Antibody variants against a Helicobacter suis metallophosphoesterase

The target was a metallophosphoesterase from Helicobacter suis, possibly a single domain of it: MRVAREVLEGAIFVSDVHHQRGLSHFPRLLNHLLASPPSQLFLMGDIFQILVGSVKSSYRPYISILEQLELLSQKSTLFYFEGNHDFGLTQLSYLKNIQIYTRKIQPFPFTCQHKLFLLAHGDL

The starting antibody Fv, numbered sequentially along each chain, was: VH: QVQLVQSGAEVKKPGASVKVSCKVSGYDTTNISVHWVRQAPGKGLEWMGGFRLGIGYAIYAQKFQGRVTMTEDTSTDTAYMELSSLRSEDTAVYYCATENYADPEELAIGPWGQGTLVTVSS VL: QSVVTQPPSVSAAPGQKVTISCSGSSSNIEDDDVSWYQQLPGTAPKLLIYDDNKRPSGIPDRFSGSKSGTSATLGITGLQTGDEADYYCGTEDHQRRINVFGGGTKLTVL

A model of the two together, with the target as the first chain:
Amino acid sequence: MRVAREVLEGAIFVSDVHHQRGLSHFPRLLNHLLASPPSQLFLMGDIFQILVGSVKSSYRPYISILEQLELLSQKSTLFYFEGNHDFGLTQLSYLKNIQIYTRKIQPFPFTCQHKLFLLAHGDL
Amino acid sequence: QVQLVQSGAEVKKPGASVKVSCKVSGYDTTNISVHWVRQAPGKGLEWMGGFRLGIGYAIYAQKFQGRVTMTEDTSTDTAYMELSSLRSEDTAVYYCATENYADPEELAIGPWGQGTLVTVSS
Amino acid sequence: QSVVTQPPSVSAAPGQKVTISCSGSSSNIEDDDVSWYQQLPGTAPKLLIYDDNKRPSGIPDRFSGSKSGTSATLGITGLQTGDEADYYCGTEDHQRRINVFGGGTKLTVL
């Protein structure tokens, strides 16, 4: 069993956004969180319709959002669980301060109020 | 029409700081980065860093990390570049230029401001 | 800028063609967009080419860009005396975090 990490009070969980060019919900959420940073933010996979860290054409549309995520990672502890549509994220230097959980290491143990939970993207 | 207007020439002593302004007009600033590029006399262009207006994302060339700060005043659509601990080697024309991220398939640096001469001498 | 190189000068007669090369690596020119800038004497740089081969509005089609592997080329046909300038290539690393300019090429129109 890997060493468990802790979910803190005020943690926010976001999953299955499927963000794509032209949508405004996710960048607006990130602006709100930048103004009032949570203790932790968990990005639980499939945040983007497609984003492959090694494929520039896949992430080029989202540079502004990647910048928002990098800024937020300086103010909050960010966790990103890779999904079916967003992977290879360790290749992106924008995400260098974010704890990336590849599908290989999911599910991953966390504790909340001394209870053990296993966190994963929902298709596991 | 997009225009970038920079502050006037400055003369500084070594060890001082300089703050150059760049007023951006004719843009919706929600998708604009301002790049700062300098050119020493007789030399080429040297990228110093970039600043995303509105969200305040900044990135600096490693050479200038620790000496440069890029900021904005959103009420006046003005970007600023401040360079501290000036040396004679910092004598250059300092340019601002915009990059519009509204269409990520059309990314390009331009238009450019007119340049600001900063002279560092004792 | 040391990682992206250009010839220091090129020259040709009015009406002729020149090419200006820009050499880099897989981490910049090959994987990232290349831009070209014209700097007329005493003026700010001006965008000529972006996204390897696209022209902004107002740039005549006698200016062209191409890229092959780790090398990019600016082509100028029908040279005019007003084209006498310094020309810079620009690119980014593969993550669009750091901008890199070539050392510049002085074009003389004889």

All structures and binding effects described here were computed, and none was measured.

Variant 1. Heavy-chain P104T was combined with light-chain D32N + H94A + R97I. Heavy-chain Pro104, in CDR-H3, had rested against target Arg21, Arg60 and Pro61. In the light chain, Asp32 had formed a salt bridge with target Lys56, His94 had grazed target Tyr59, and Arg97 had paired with target Glu70 while touching Ser93 and Tyr94. The prediction was that binding went down, so the starting design remained the incumbent. The variant could not be placed reliably on the target. Giving up charge pairs and proline's rigidity together may have been too costly, but no single replacement could be blamed.

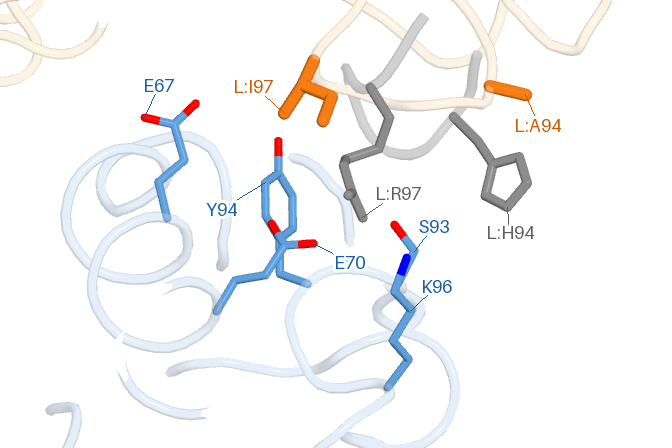
Light-chain R97I + H94A, with old side chains in gray, new ones in orange, and target Glu67, Glu70, Ser93, Tyr94 and Lys96 in blue. Each close-up shows one of several predicted models, with close polar atoms joined by dashes; a bond that most other predictions lack is treated as absent in the text.

Variant 2. Heavy-chain I55V + Y57R came with light-chain D51Q + R97Y. In CDR-H2, Ile55 had leaned on target Gln68, while Tyr57 had lain across target Glu67, Glu70 and Leu71, hydrogen bonding to Glu70. Light-chain Asp51 had only brushed target Arg60, and Arg97 had held its salt bridge to target Glu70. In the model, this set seemed to hurt binding, and it was dropped. No dependable pose emerged. Arginine at heavy-chain 57 might look suited to the nearby glutamates, but it plausibly could not make up for the lost ring and the other changes.

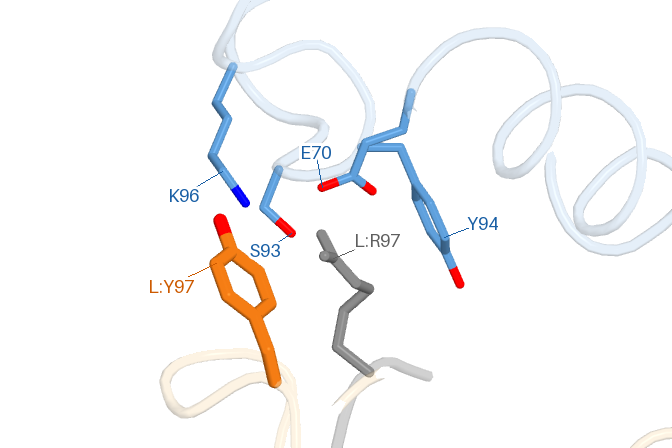
Light-chain R97Y, laid onto the earlier design's pose, near target Glu70, Ser93, Tyr94 and Lys96.

Variant 3. Heavy-chain I55R was paired with light-chain Q95L. Ile55 had packed against Gln68 on a target helix, and Gln95, in CDR-L3, had just reached target Ser93. The pair gave a worse predicted binder and was set aside. Its position on the target was uncertain. A long charged side chain may have fitted poorly where compact isoleucine sat, or leucine may have been too nonpolar for the target loop.

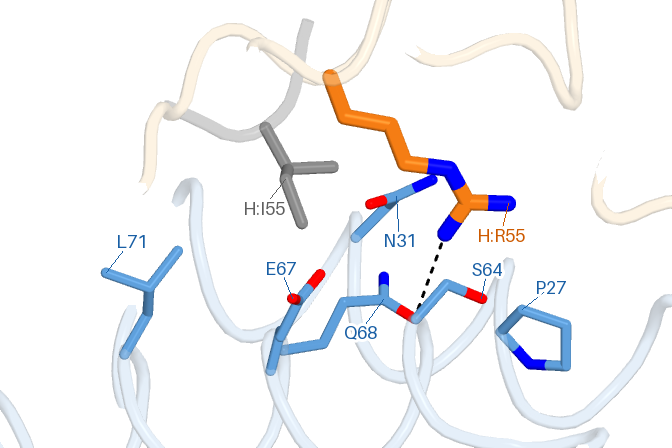
Heavy-chain I55R among target Asn31, Ser64, Glu67, Gln68 and Leu71.

Variant 4. Light-chain H94F stood alone, replacing a CDR-L3 histidine that had scarcely met target Tyr59. Computed binding went up, and this variant became the incumbent. Phe94 packed against target Ile63, while light-chain Asp33 gained a salt bridge to target Lys56 and Asp51 gained one to target Arg60. The nonpolar ring probably suited the isoleucine better than polar histidine had, and may have seated the light chain so that its acids met their partners.

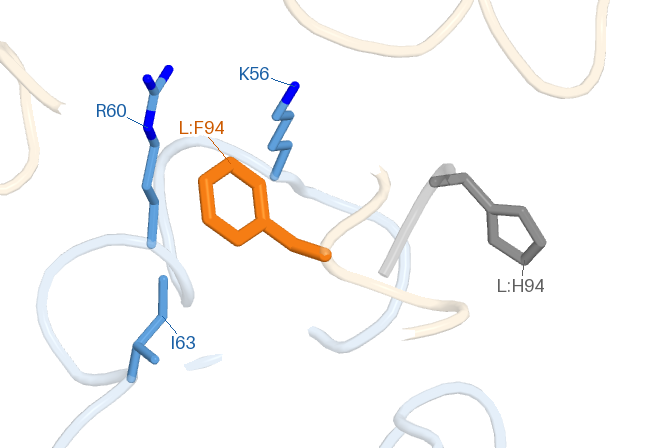
Light-chain H94F, with the old binder laid onto the new pose, near target Lys56, Arg60 and Ile63.

Variant 5. Heavy-chain E105F joined light-chain D32Q + D33W + Q95S. Heavy-chain Glu105 had been at the fringe of target Arg21, and light-chain Asp32 at the fringe of target Lys56. Light-chain Asp33 had bridged target Lys56 and Arg60, and Gln95 now lay against target Tyr59 and Leu92, its backbone bonded to Ser93. These replacements appeared to hurt predicted binding badly and were discarded. The model found no convincing arrangement. Stripping acids from a surface facing lysine and arginines was a likely cause, although serine's shorter reach could also have mattered.

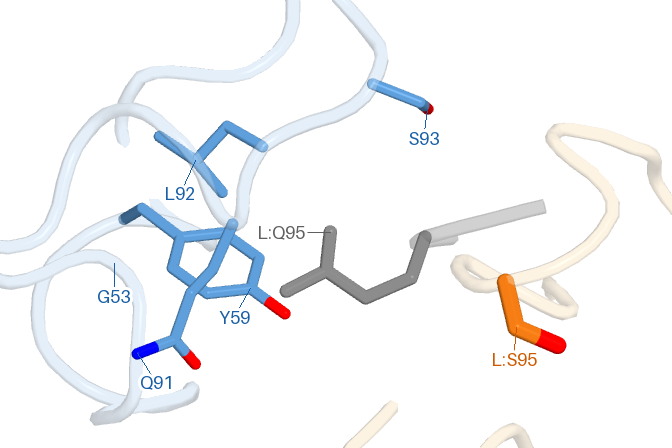
Light-chain Q95S beside target Tyr59, Gln91, Leu92 and Ser93.

Variant 6. Heavy-chain Y57R + E105V accompanied light-chain F94V + Q95W. Heavy-chain Tyr57 had covered target Glu67, Glu70 and Leu71, and Glu105 had skimmed target Arg21. Light-chain Phe94 had packed on target Ile63, and Gln95 on target Tyr59 and Leu92. The result was a far worse binder by prediction, and the incumbent stayed. No trustworthy complex was obtained. Valine may have been too short to reach Ile63 and tryptophan too bulky for the glutamine's place, but the heavy-chain replacements were equally open to suspicion.

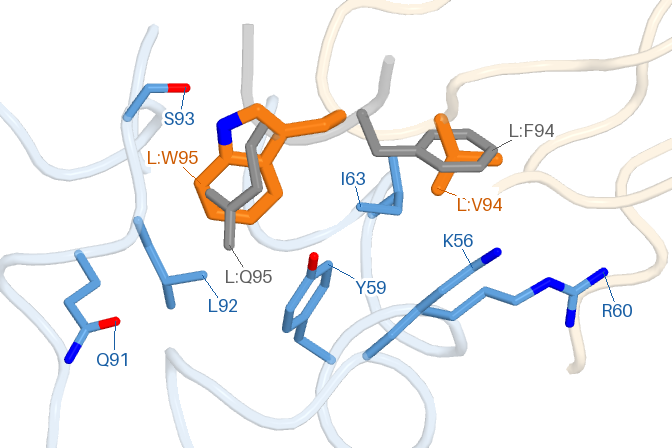
Light-chain Q95W + F94V near target Tyr59, Arg60, Ile63, Leu92 and Ser93.

Variant 7. Heavy-chain E99M was made with light-chain D32N. Glu99, in CDR-H3, had no lasting target contact, and Asp32, in CDR-L1, by now only grazed target Lys56. The forecast was for stronger binding, and both replacements entered the incumbent. Met99 stayed clear of the target, and Asn32 still only grazed Lys56. Elsewhere in the heavy chain, Arg52 gained a hydrogen bond to the backbone of target Ser64, and Tyr101 packed on Ser64 and bonded to target Glu67, while Pro104 lost touch with target Arg60. The benefit was presumably indirect, perhaps a reshaping of CDR-H3, and could not be assigned to either replacement.

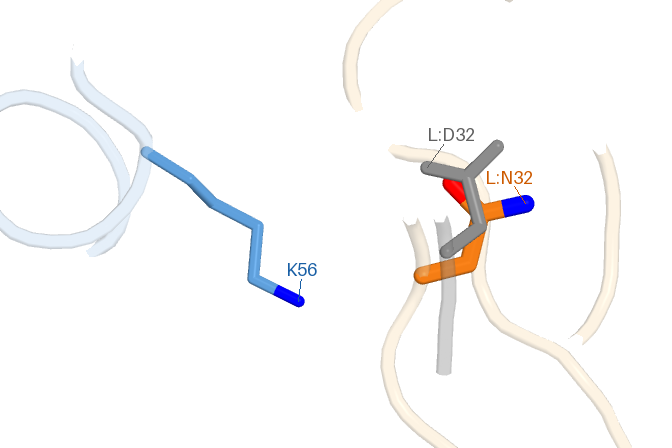
Light-chain D32N beside target Lys56.

Variant 8. Heavy-chain D28N + E105D altered CDR-H1 and CDR-H3. Asp28 had no persistent partner on the target, whereas Glu105 now packed against target Arg21 and formed a salt bridge with it. The pair seemed to weaken modelled binding and was not kept. Asp105 retained the salt bridge without the packing, and Asn28 remained out of contact. The contacts that heavy-chain Arg52 and Tyr101 had just gained with target Ser64 and Glu67 disappeared. That loss may have accounted for the decline, though which replacement caused it was unclear.

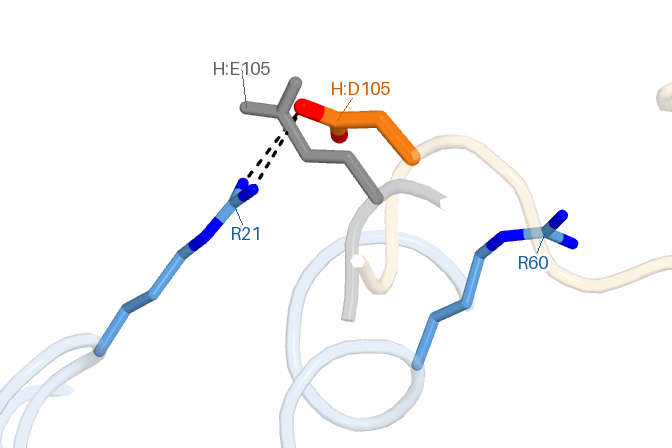
Heavy-chain E105D near target Arg21 and Arg60.

Variant 9. Heavy-chain D103N + E105D + A108V were combined with light-chain P56A. In CDR-H3, Asp103 had made only marginal contact with target Arg21, while Glu105 had packed and paired with it. Neither heavy-chain Ala108 nor light-chain Pro56 had steadily touched the target. This was a better predicted binder, and it took over as the incumbent. Asp105 kept the salt bridge to Arg21, and the other new residues made no regular contact, so the contacts did not explain the gain. Since E105D had also appeared in variant 8, its effect seemed either small or dependent on the accompanying replacements.

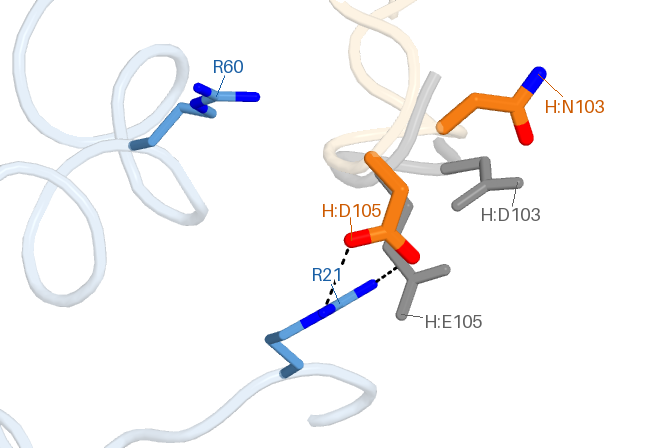
Heavy-chain E105D + D103N near target Arg21 and Arg60.

Variant 10. Heavy-chain I109M replaced a CDR-H3 residue with no stable target contact. Predicted binding came out essentially flat, and the incumbent kept its isoleucine. Methionine did not engage the target either. Exchanging one hydrophobic side chain for another away from the interface probably left the binding surface much as it was.

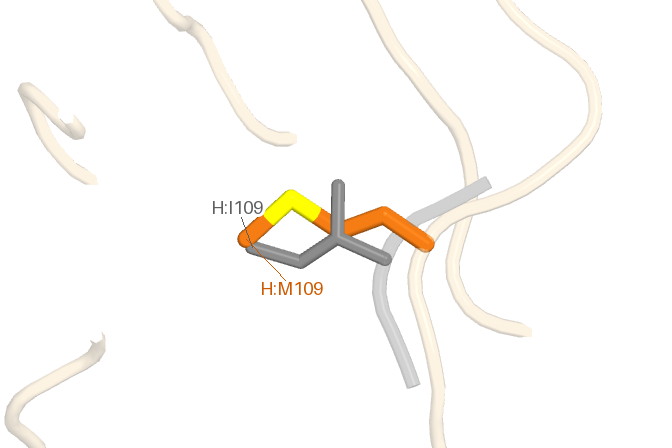
Heavy-chain I109M, with no target residue close enough to be drawn.

Variant 11. Light-chain E92Q removed a charge from a CDR-L3 residue that had no consistent target partner. It looked about neutral for computed binding and was not adopted. Gln92 likewise stayed off the target. Heavy-chain Tyr101 picked up packing on target Ile63, while light-chain Asp31 lost a backbone hydrogen bond to target Lys56. These shifts may have offset each other, and the charge itself seemed dispensable.

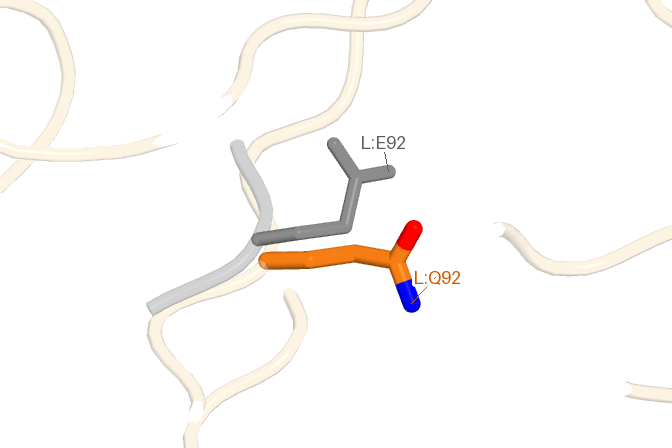
Light-chain E92Q, with no target residue near enough to be shown.

Variant 12. Light-chain F94R replaced the phenylalanine that had packed on target Ile63 and hydrogen bonded through its backbone to target Tyr94. The model rated it a far worse binder, and phenylalanine was retained. Arg94 merely brushed target Tyr59, Arg60 and Tyr94. Heavy-chain Arg52, Tyr101 and Pro104 gained some packing, but Arg52 lost its bond to the backbone of target Ser64, and Ile55 came away from target Leu34 and Leu71. Arginine likely failed to cover Ile63 while bringing positive charge close to Arg60. Together with variant 4, this pointed to a preference for a nonpolar ring here.

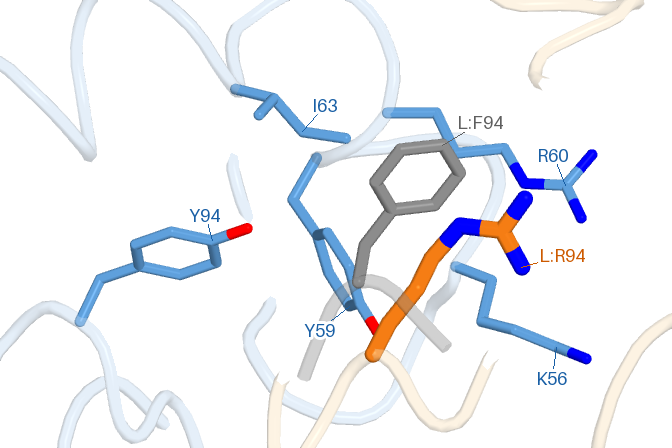
Light-chain F94R among target Lys56, Tyr59, Arg60, Ile63 and Tyr94.

Variant 13. Light-chain D31N + D33R changed CDR-L1. Asp31 had bonded through its backbone to target Lys56, and Asp33 had formed salt bridges with target Lys56 and Arg60. The computed verdict was that binding fell sharply, leaving the incumbent in place. No reliable pose was found. Asparagine could in principle preserve a backbone bond, so repulsion between Arg33 and the basic target helix was the likelier cause, though it was not tested alone.

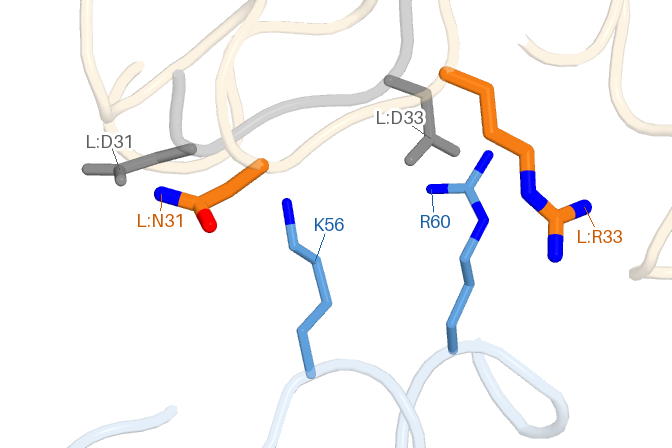
Light-chain D33R + D31N near target Lys56 and Arg60.

Variant 14. Heavy-chain Y57I + P104W came with light-chain D51Q + Q95F. Heavy-chain Tyr57 had packed on target Glu67 and Glu70 and bonded to the latter, and Pro104 had rested on target Pro61. Light-chain Asp51 had paired with target Arg60, and Gln95 had packed on target Tyr59 and Leu92 while hydrogen bonding to Gln91 and Ser93. The set looked very damaging to predicted binding and was rejected. Its placement remained unresolved. Isoleucine and phenylalanine side chains cannot hydrogen bond, and glutamine lacks aspartate's charge, so several polar anchors were probably lost at once.

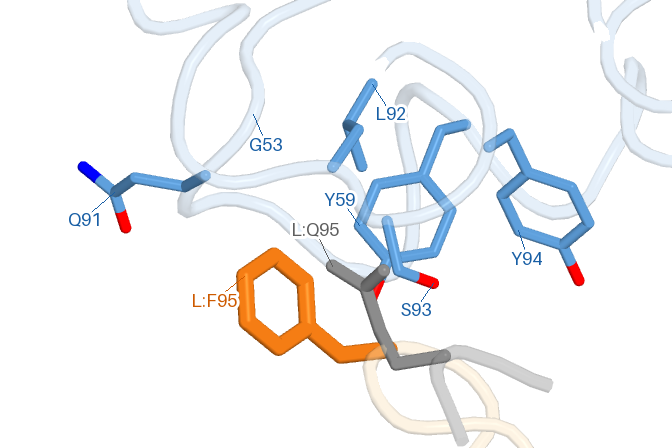
Light-chain Q95F near target Tyr59, Gln91, Leu92, Ser93 and Tyr94.

Variant 15. Light-chain D33Y + D51E replaced aspartates in CDR-L1 and CDR-L2. Both had formed salt bridges with target Arg60, and Asp33 had also paired with target Lys56. The outcome was a much poorer predicted binder, which was not carried forward. Tyr33 only packed on Arg60, and Glu51 had no steady contact despite keeping its charge. Light-chain Glu92 took up a salt bridge with Arg60 and some new packing appeared, but heavy-chain Ile55 left target Leu34 and Gln68, and Arg52 lost its bond to the backbone of target Ser64. This suggested that the placement of the acids mattered as well as their charge.

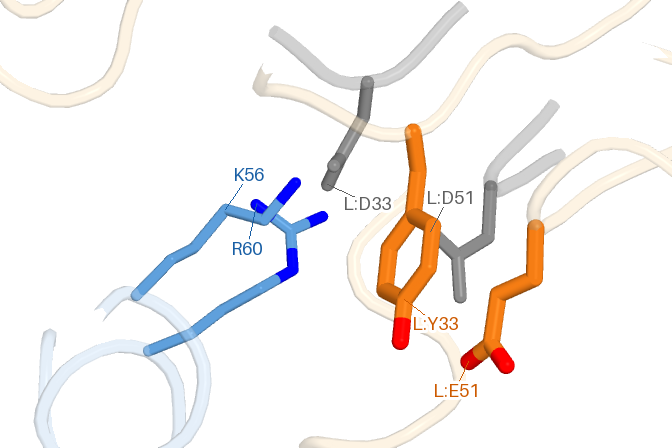
Light-chain D33Y + D51E near target Lys56 and Arg60.

Variant 16. Heavy-chain P104T + D105Y + L107F were joined by light-chain D51R. In CDR-H3, Pro104 had touched target Pro61, Asp105 had paired with target Arg21, and Leu107 had packed on target Arg60 and Ile63. Light-chain Asp51 had paired with target Arg60. Modelled binding dropped steeply, and the incumbent stood. The variant yielded no credible pose. Removing the acid beside Arg21 and reversing the charge beside Arg60 were plausible causes, inseparable from the changes in loop shape.

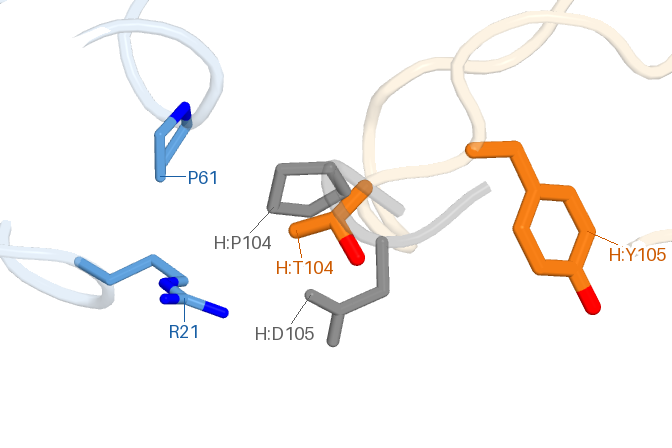
Heavy-chain P104T + D105Y near target Arg21 and Pro61.

The best design overall was variant 9, which had a confidently modelled interface and was predicted to bind far better than the start. It carried heavy-chain E99M + D103N + E105D + A108V and light-chain D32N + P56A + H94F.

Its sequence was: VH: QVQLVQSGAEVKKPGASVKVSCKVSGYDTTNISVHWVRQAPGKGLEWMGGFRLGIGYAIYAQKFQGRVTMTEDTSTDTAYMELSSLRSEDTAVYYCATMNYANPDELVIGPWGQGTLVTVSS VL: QSVVTQPPSVSAAPGQKVTISCSGSSSNIEDNDVSWYQQLPGTAPKLLIYDDNKRASGIPDRFSGSKSGTSATLGITGLQTGDEADYYCGTEDFQRRINVFGGGTKLTVL

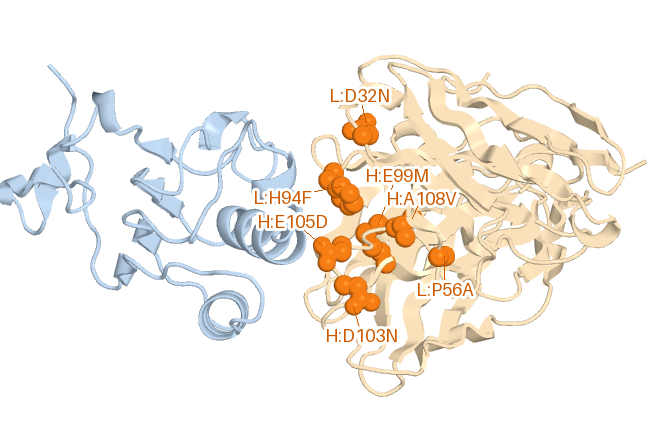
The final complex, with the target in pale blue, the binder in pale orange, and side chains that differ from the start as orange spheres.

For this target, the predictions most clearly favored a nonpolar aromatic ring at light-chain 94, packed against target Ile63. They also favored aspartates at light-chain 33 and 51, facing the basic patch of target Lys56 and Arg60, and an acid at heavy-chain 105 for target Arg21. Glutamine at light-chain 95 supplied hydrogen bonds around target Gln91 and Ser93.

The target's acidic patch was met by complementary chemistry: heavy-chain Arg52 and Tyr101 at Ser64 and Glu67, and heavy-chain Tyr57 and light-chain Arg97 at Glu70. Nonpolar packing came from heavy-chain Ile55 against target Leu34 and Leu71, Pro104 against target Pro61, and Leu107 against target Arg60 and Ile63. Apart from light-chain 94, these positions were changed only in combination or not at all, so their individual importance remained an inference.

The predictions argued against placing positive charge near target Lys56 and Arg60, trading well-placed acids or hydrogen-bonding side chains for bulky hydrophobic ones, and replacing several interface residues at once. They favored keeping those anchors while varying residues with little or no direct contact, where each predicted gain began.